# Mutating a minibinder against an HNH nuclease domain-containing protein

The surface covered by the binder combines the target's N-terminal loop, the helix that follows it, and a pair of short strands joined by a turn, with aromatic, aliphatic and charged side chains close together. The target is an HNH nuclease domain-containing protein from Coriobacteriales, and the sequence used may be a single domain of it. The binder is a helical protein of 65 residues.

Target sequence: MIVPRYDWELDALLREQRKRNGHDRAFYNSARWRRLRARVLAEFHGESQYELGLEPSRYVPAETVHHVMHVDEYPGWALSEFALDADGNLIRNLIPLSHAAHDIAHGRFGKNVRAQAALTDEMW

Starting binder: QSDEERAELLVEALFGDASEEEREEIKRRYSPKLAREIFDAVMKSPAKSAEEAVEIVKKVLKKNQ

Backbone model:
Amino acid sequence: MIVPRYDWELDALLREQRKRNGHDRAFYNSARWRRLRARVLAEFHGESQYELGLEPSRYVPAETVHHVMHVDEYPGWALSEFALDADGNLIRNLIPLSHAAHDIAHGRFGKNVRAQAALTDEMW
Amino acid sequence: QSDEERAELLVEALFGDASEEEREEIKRRYSPKLAREIFDAVMKSPAKSAEEAVEIVKKVLKKNQ
């Protein structure tokens, strides 16, 4: 496996865009992101990965591609399928999810403290 | 996955363009406890290049001597 490289130029670019615009819309509308998102969705057959891990497993369409390393905290990982997490583990960074699964993951990664540790231990 | 393998991944991932001396110092001083501190210091800083990130890491390493 090729070791992912943190993109310091992308980091600086996205931080400047957010400072100027107040949001990350330019990134999410970019051709680079849209092409990567489409490729990741195709790789996973358009299926939300959370529900595939349930018992019983469920096939649910993905509506988004989730960044495990949040773009606002780690902009240099924003265009990387793999990343290094804060504990030094190589992880899959871009994960297709349903809207419902994304809300669960966002609550676990967001500023809601109760969900955050459990998500790190649940590899999907 | 040994501490050496984790240090190699961290250095390659974050500091691939740093000098060989700086890369070896980070690898030699690495521990899992420092990985978190290095991430926090570097990723929350205004670093705009690998070189600026290395300078931040050097400060973390000196602080933990």

All structures and outcomes here are computed predictions, and none comes from an experiment. Mutations are always in the binder, and each mutant is compared with its parent, the best design up to that point.

## A50V

A50, in the binder's fourth helix, only grazes target W8. With valine in its place, the modelled interface improves. V50 packs against the tryptophan, probably because its branched side chain reaches a ring that a methyl group hardly can. Elsewhere, binder A35 meets target D87, and binder K48 leaves target A12. A50V is carried forward.

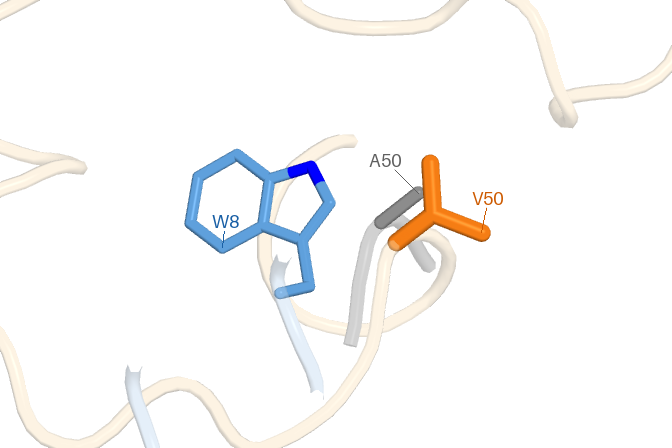
A50V beside target W8, with the old side chain in gray, the new one in orange and target residues in blue. These views use one predicted model apiece and draw its polar contacts as dashes; a bond that most other predictions lack is treated as absent in the text.

## E12H

E12, in the first helix, packs against target V3 and holds target R5 through a salt bridge and a backbone hydrogen bond. The histidine mutant scores far below the parent. It has no reliable pose, so its contacts cannot be read. Histidine is shorter and mostly neutral, which makes it a poor substitute for a carboxylate facing an arginine.

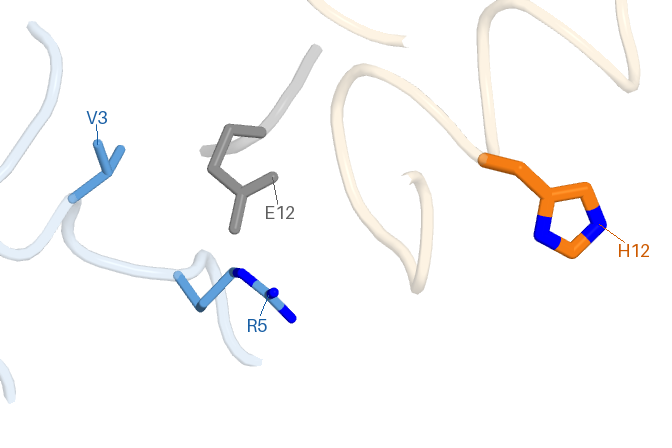
E12H laid onto the parent's pose, with target V3 and R5.

## R6S+A47S

R6, in the first helix, hydrogen-bonds to target N89 and the backbone of target D87, while the loop residue A47 rests on target W8. When both become serine, the modelled interface deteriorates sharply. No dependable placement emerges. Serine lacks arginine's reach and is more polar than alanine, so either mutation could be responsible.

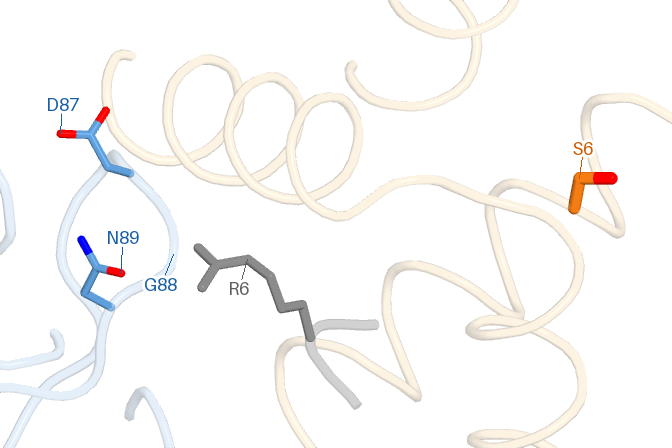
R6S laid onto the parent's pose, with target D87, G88 and N89.

## S49N

S49 sits in the loop before the fourth helix, in marginal contact with target W8. Asparagine here scores above the parent. N49 is just as peripheral to the tryptophan, and the contacts do not explain the gain. S49N joins the parent.

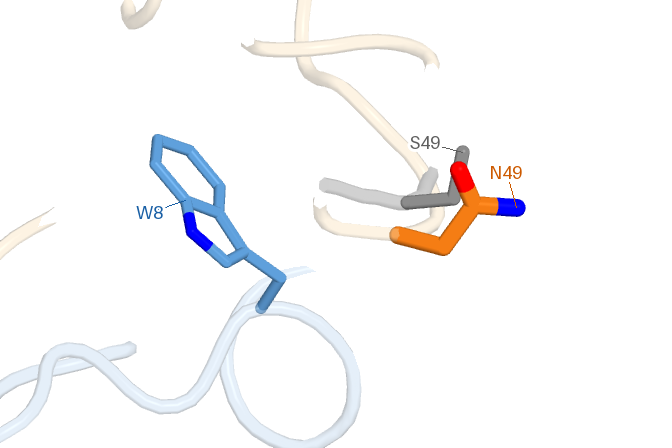
S49N next to target W8.

## L9V+P46G

L9, in the first helix, lies against target V3 and L84, and the loop residue P46 lies against target R15. The modelled interface improves with this pair. V9 now packs on target L90, G46 makes no persistent contact, and binder A47 comes away from target W8. A smaller hydrophobic residue may settle better against the strands, or glycine may relax the loop; the two effects cannot be separated. Both mutations are kept.

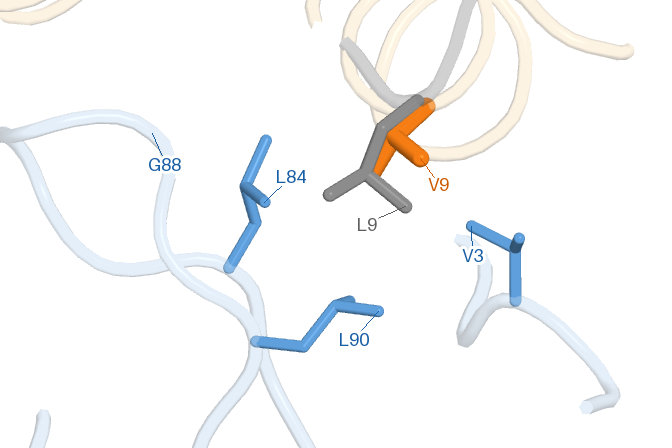
L9V with target V3, L84, G88 and L90.

## E12P+A53S

Binder E12 pairs with target R5 and touches V3, while A53, in the fourth helix, packs against target W8. Together, the mutations score far below the parent. The binder cannot be placed with confidence. Proline removes the charge and is likely to distort the first helix, and serine brings a hydroxyl to a nonpolar contact. The failure of E12H makes position 12 a suspect, without clearing A53S.

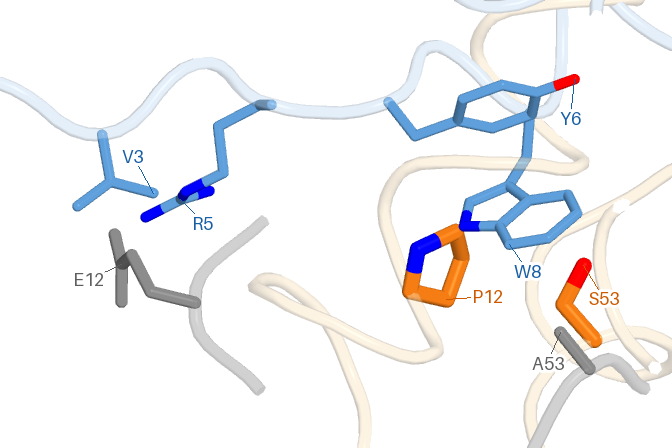
E12P+A53S laid onto the parent's pose, with target V3, R5, Y6 and W8.

## L10F

L10, in the first helix, packs against target L84. Phenylalanine lifts the design above the parent. Yet F10 only brushes L84. Binder A47 returns to target W8, but the binder loses hydrogen bonds from R6 to target N89 and from R36 to the backbone of target A86, along with the packing of A35 on target D87. These changes offer no clear reason for the gain. L10F is carried forward.

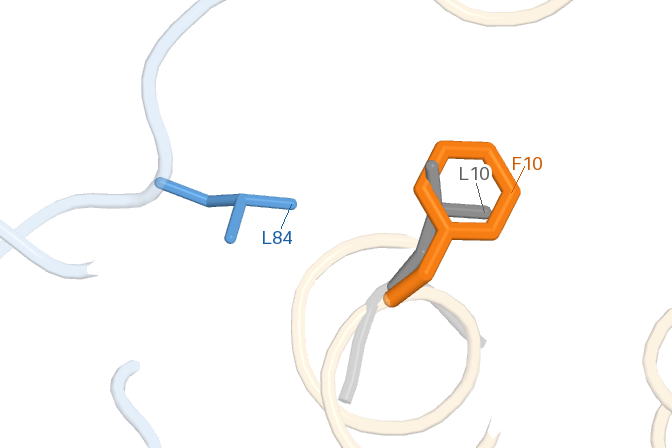
L10F beside target L84.

## M43D

M43, in the third helix, lies against the aromatic target residues Y6, W8 and Y74, and makes a backbone hydrogen bond to target R15. With aspartate, the modelled interface deteriorates badly. D43 forms a salt bridge with R15 but gives up the aromatic contacts, and binder F39 loses target D85. Binder F10 gains packing on target L84, and E12 a backbone hydrogen bond to target R5. These additions apparently cannot replace a long, flexible, nonpolar side chain among the rings.

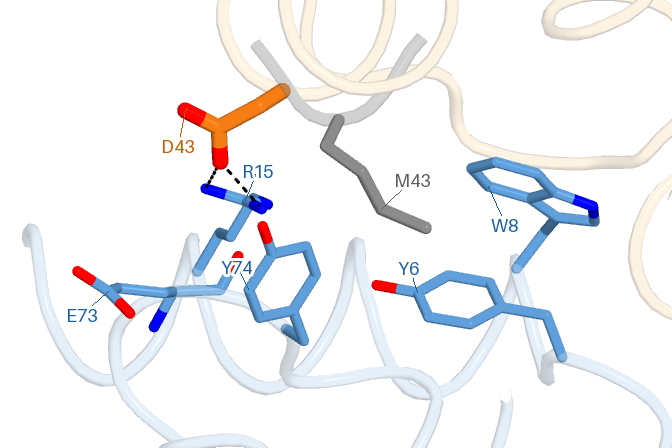
M43D with target Y6, W8, R15, E73 and Y74.

## V9W+A13Q

In the parent, binder V9 packs against target V3 and L90. One helical turn along, A13 rests on target L84 and shares a backbone-to-backbone hydrogen bond with target Y6. This mutant scores far below the parent. Its pose is too uncertain to interpret. Both side chains grow where the helix runs close to the target, so crowding is plausible, though it cannot be assigned to either one.

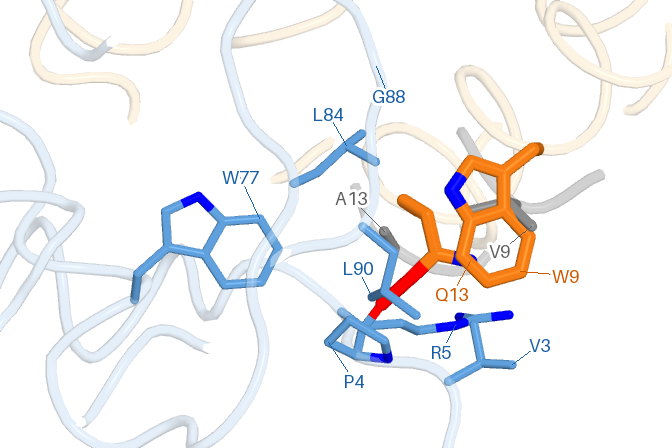
V9W+A13Q with target V3, P4, R5, W77, L84, G88 and L90.

## A13E

This mutation changes only A13, the binder residue that meets target L84 and the backbone of Y6. The modelled interface deteriorates severely. Again there is no trustworthy pose. A backbone hydrogen bond needs the chains close together, and a longer, charged side chain probably does not fit against the leucine. The same lack of room could apply to the glutamine in the previous mutant.

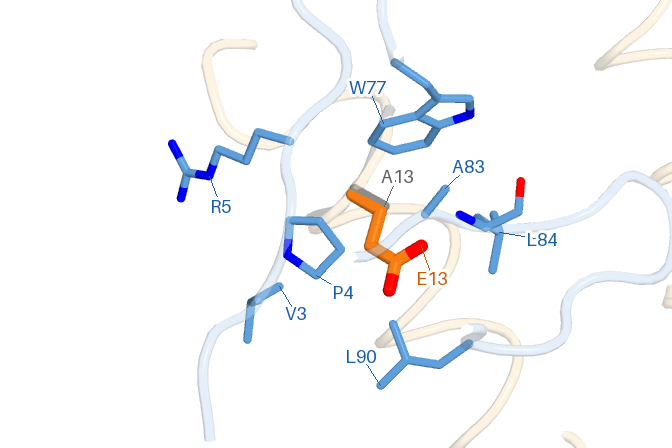
A13E with target V3, P4, R5, W77, A83, L84 and L90.

## V9R+V50P

Binder V9 contacts target V3 and L90, and binder V50 contacts target W8. The double mutant falls far below the parent. R9 keeps V3 and hydrogen-bonds to the backbone of target G88, but loses L90. P50 still packs on W8, while the nearby binder residues A47 and K48 lose target W8 and A12, respectively. Arginine may suit the nonpolar patch poorly, or proline may reshape the adjoining loop.

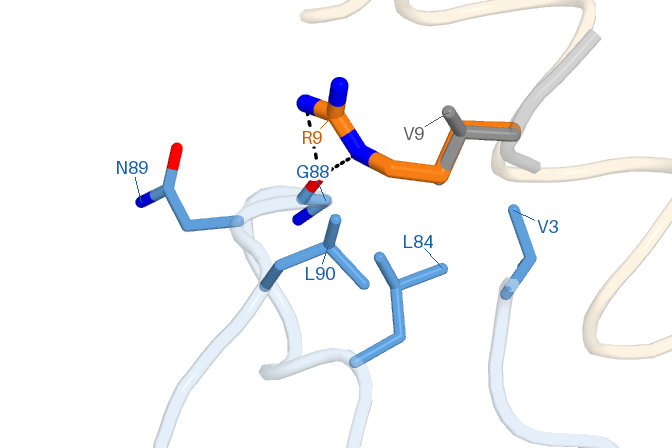
V9R with target V3, L84, G88, N89 and L90.

## M43G

Here the side chain of binder M43, which spans target Y6, W8 and Y74, is removed altogether. The result is a large deterioration of the modelled interface. G43 retains only a faint contact with target R15, and binder F39 again loses target D85, although V9 and F10 gain packing on target L84. Glycine and aspartate both forfeit the aromatic contacts, which suggests that this packing is what methionine contributes. Glycine may also loosen the helix.

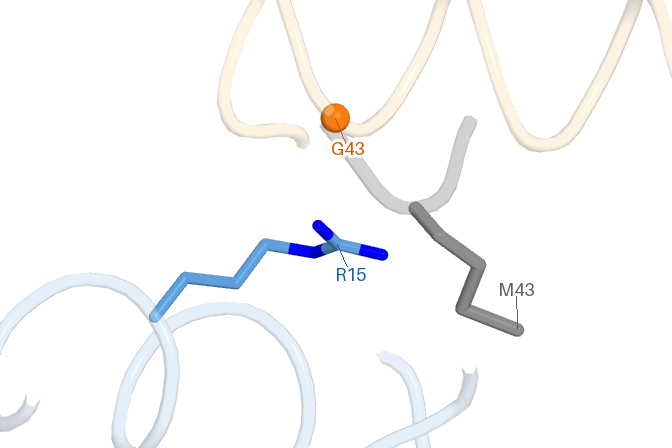
M43G near target R15, with the parent laid onto the mutant's pose.

## E12W

In the current parent, binder E12 packs on target V3 and forms a salt bridge with target R5. Tryptophan scores far below it. W12 hardly reaches V3 and has no contact with R5. An indole can stack against arginine in principle, but here it seems to replace neither the charge pairing nor the packing.

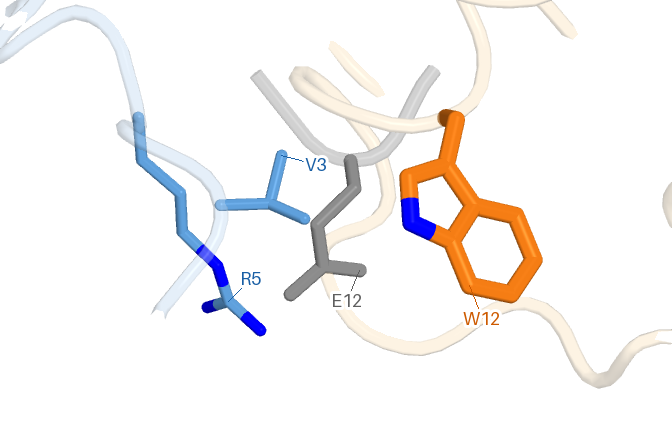
E12W with target V3 and R5.

## E12R

Arginine reverses the charge of binder E12, the partner of target R5 and neighbor of V3. The modelled interface deteriorates steeply. No convincing pose is found. Repulsion from R5 is a likely contributor, but the neutral replacements also fare badly, so the simplest shared explanation is loss of the salt bridge.

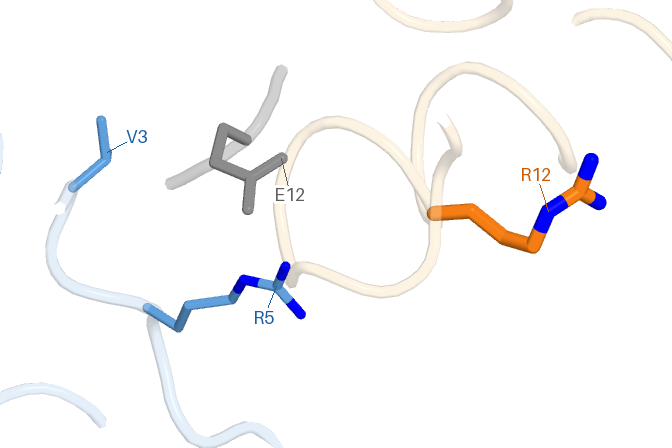
E12R laid onto the parent's pose, with target V3 and R5.

## L14K

L14, in the first helix, packs against target Y6 and makes a backbone hydrogen bond to target W8. The lysine mutant scores far below the parent. Its placement is unresolved. Lysine could in principle keep the backbone bond, so the likelier problem is a charge in a nonpolar spot, which may also disturb the binder's own packing.

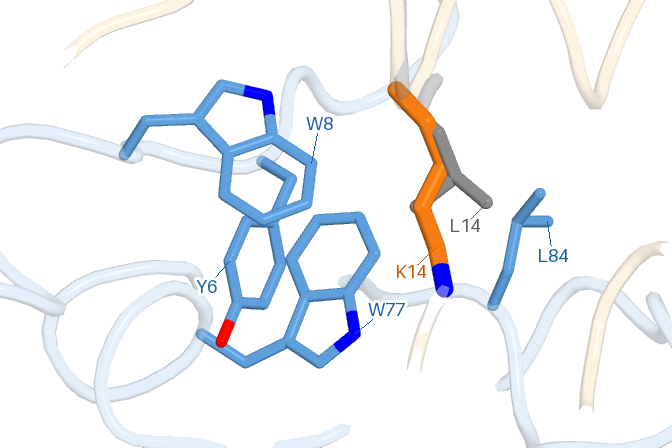
L14K with target Y6, W8, W77 and L84.

## R36K

R36, in the third helix, packs on target A86 and forms a salt bridge with target D87. With lysine, the design scores about level with the parent. K36 keeps the salt bridge without the A86 contact, and binder E12 regains its backbone hydrogen bond to target R5. The positive charge appears to matter more than the group that carries it. The parent stays, with R36.

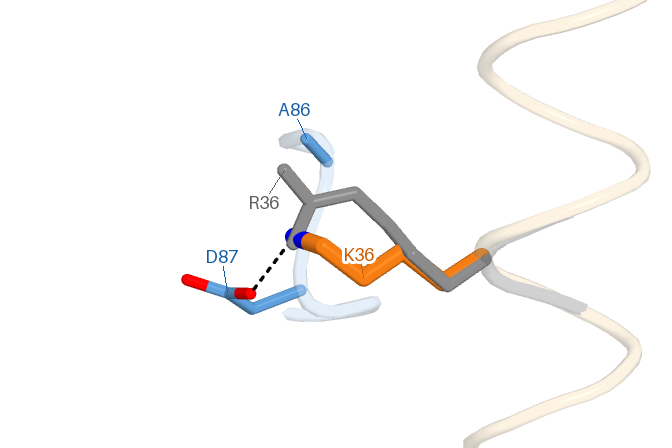
R36K with target A86 and D87.

## The final design

The best design overall is the parent established by L10F, which carries L9V+L10F+P46G+S49N+A50V. It scores far above the starting binder, and its interface is predicted with confidence.

Final binder: QSDEERAEVFVEALFGDASEEEREEIKRRYSPKLAREIFDAVMKSGAKNVEEAVEIVKKVLKKNQ

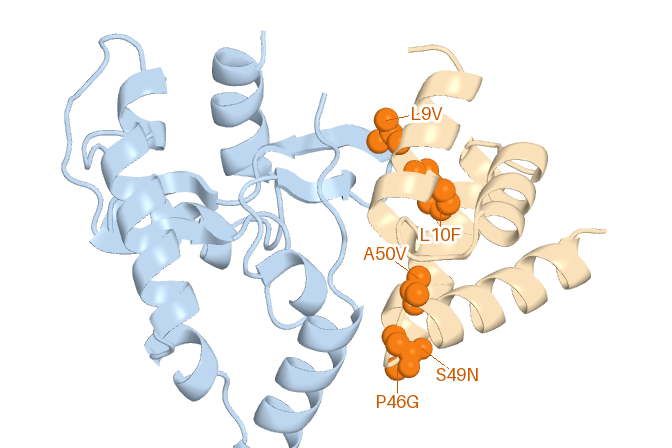
The final complex, with the target in pale blue, the binder in pale orange and side chains that differ from the start as orange spheres.

## What this target wants

The predictions favor nonpolar cover for the target's aromatic patch. Binder M43 spans target Y6, W8 and Y74, with L14 on Y6 and F39 on Y74 and the D85–A86 turn. Binder V42, A47, V50 and A53 surround target W8, where valine is preferred to alanine at position 50. A long hydrophobic side chain at 43 and a nonpolar one at 14 look especially important.

Along the first helix, the models favor a close fit: alanine at binder position 13, against target L84 and the Y6 backbone, and a modest aliphatic residue at 9, against target V3 and L90. The evidence at 9 comes only from paired mutations, as it does for G46. Binder F10 and N49 are favored for reasons the contacts leave open.

Around this packing, the predictions favor complementary charges. Binder E12 and D17 pair with target R5, and no tested replacement for E12 is tolerated. Either arginine or lysine at binder position 36 serves target D87, whose backbone also accepts a hydrogen bond from binder R6.

The changes predicted to cost most are removing the acid at 12, putting a charge at 13 or 14, and shortening 43 to glycine or aspartate, even in exchange for a new salt bridge. Bulky residues at 9, prolines in the contacting helices and serines at 6, 47 or 53 also deserve caution, although each appears only in a double mutant.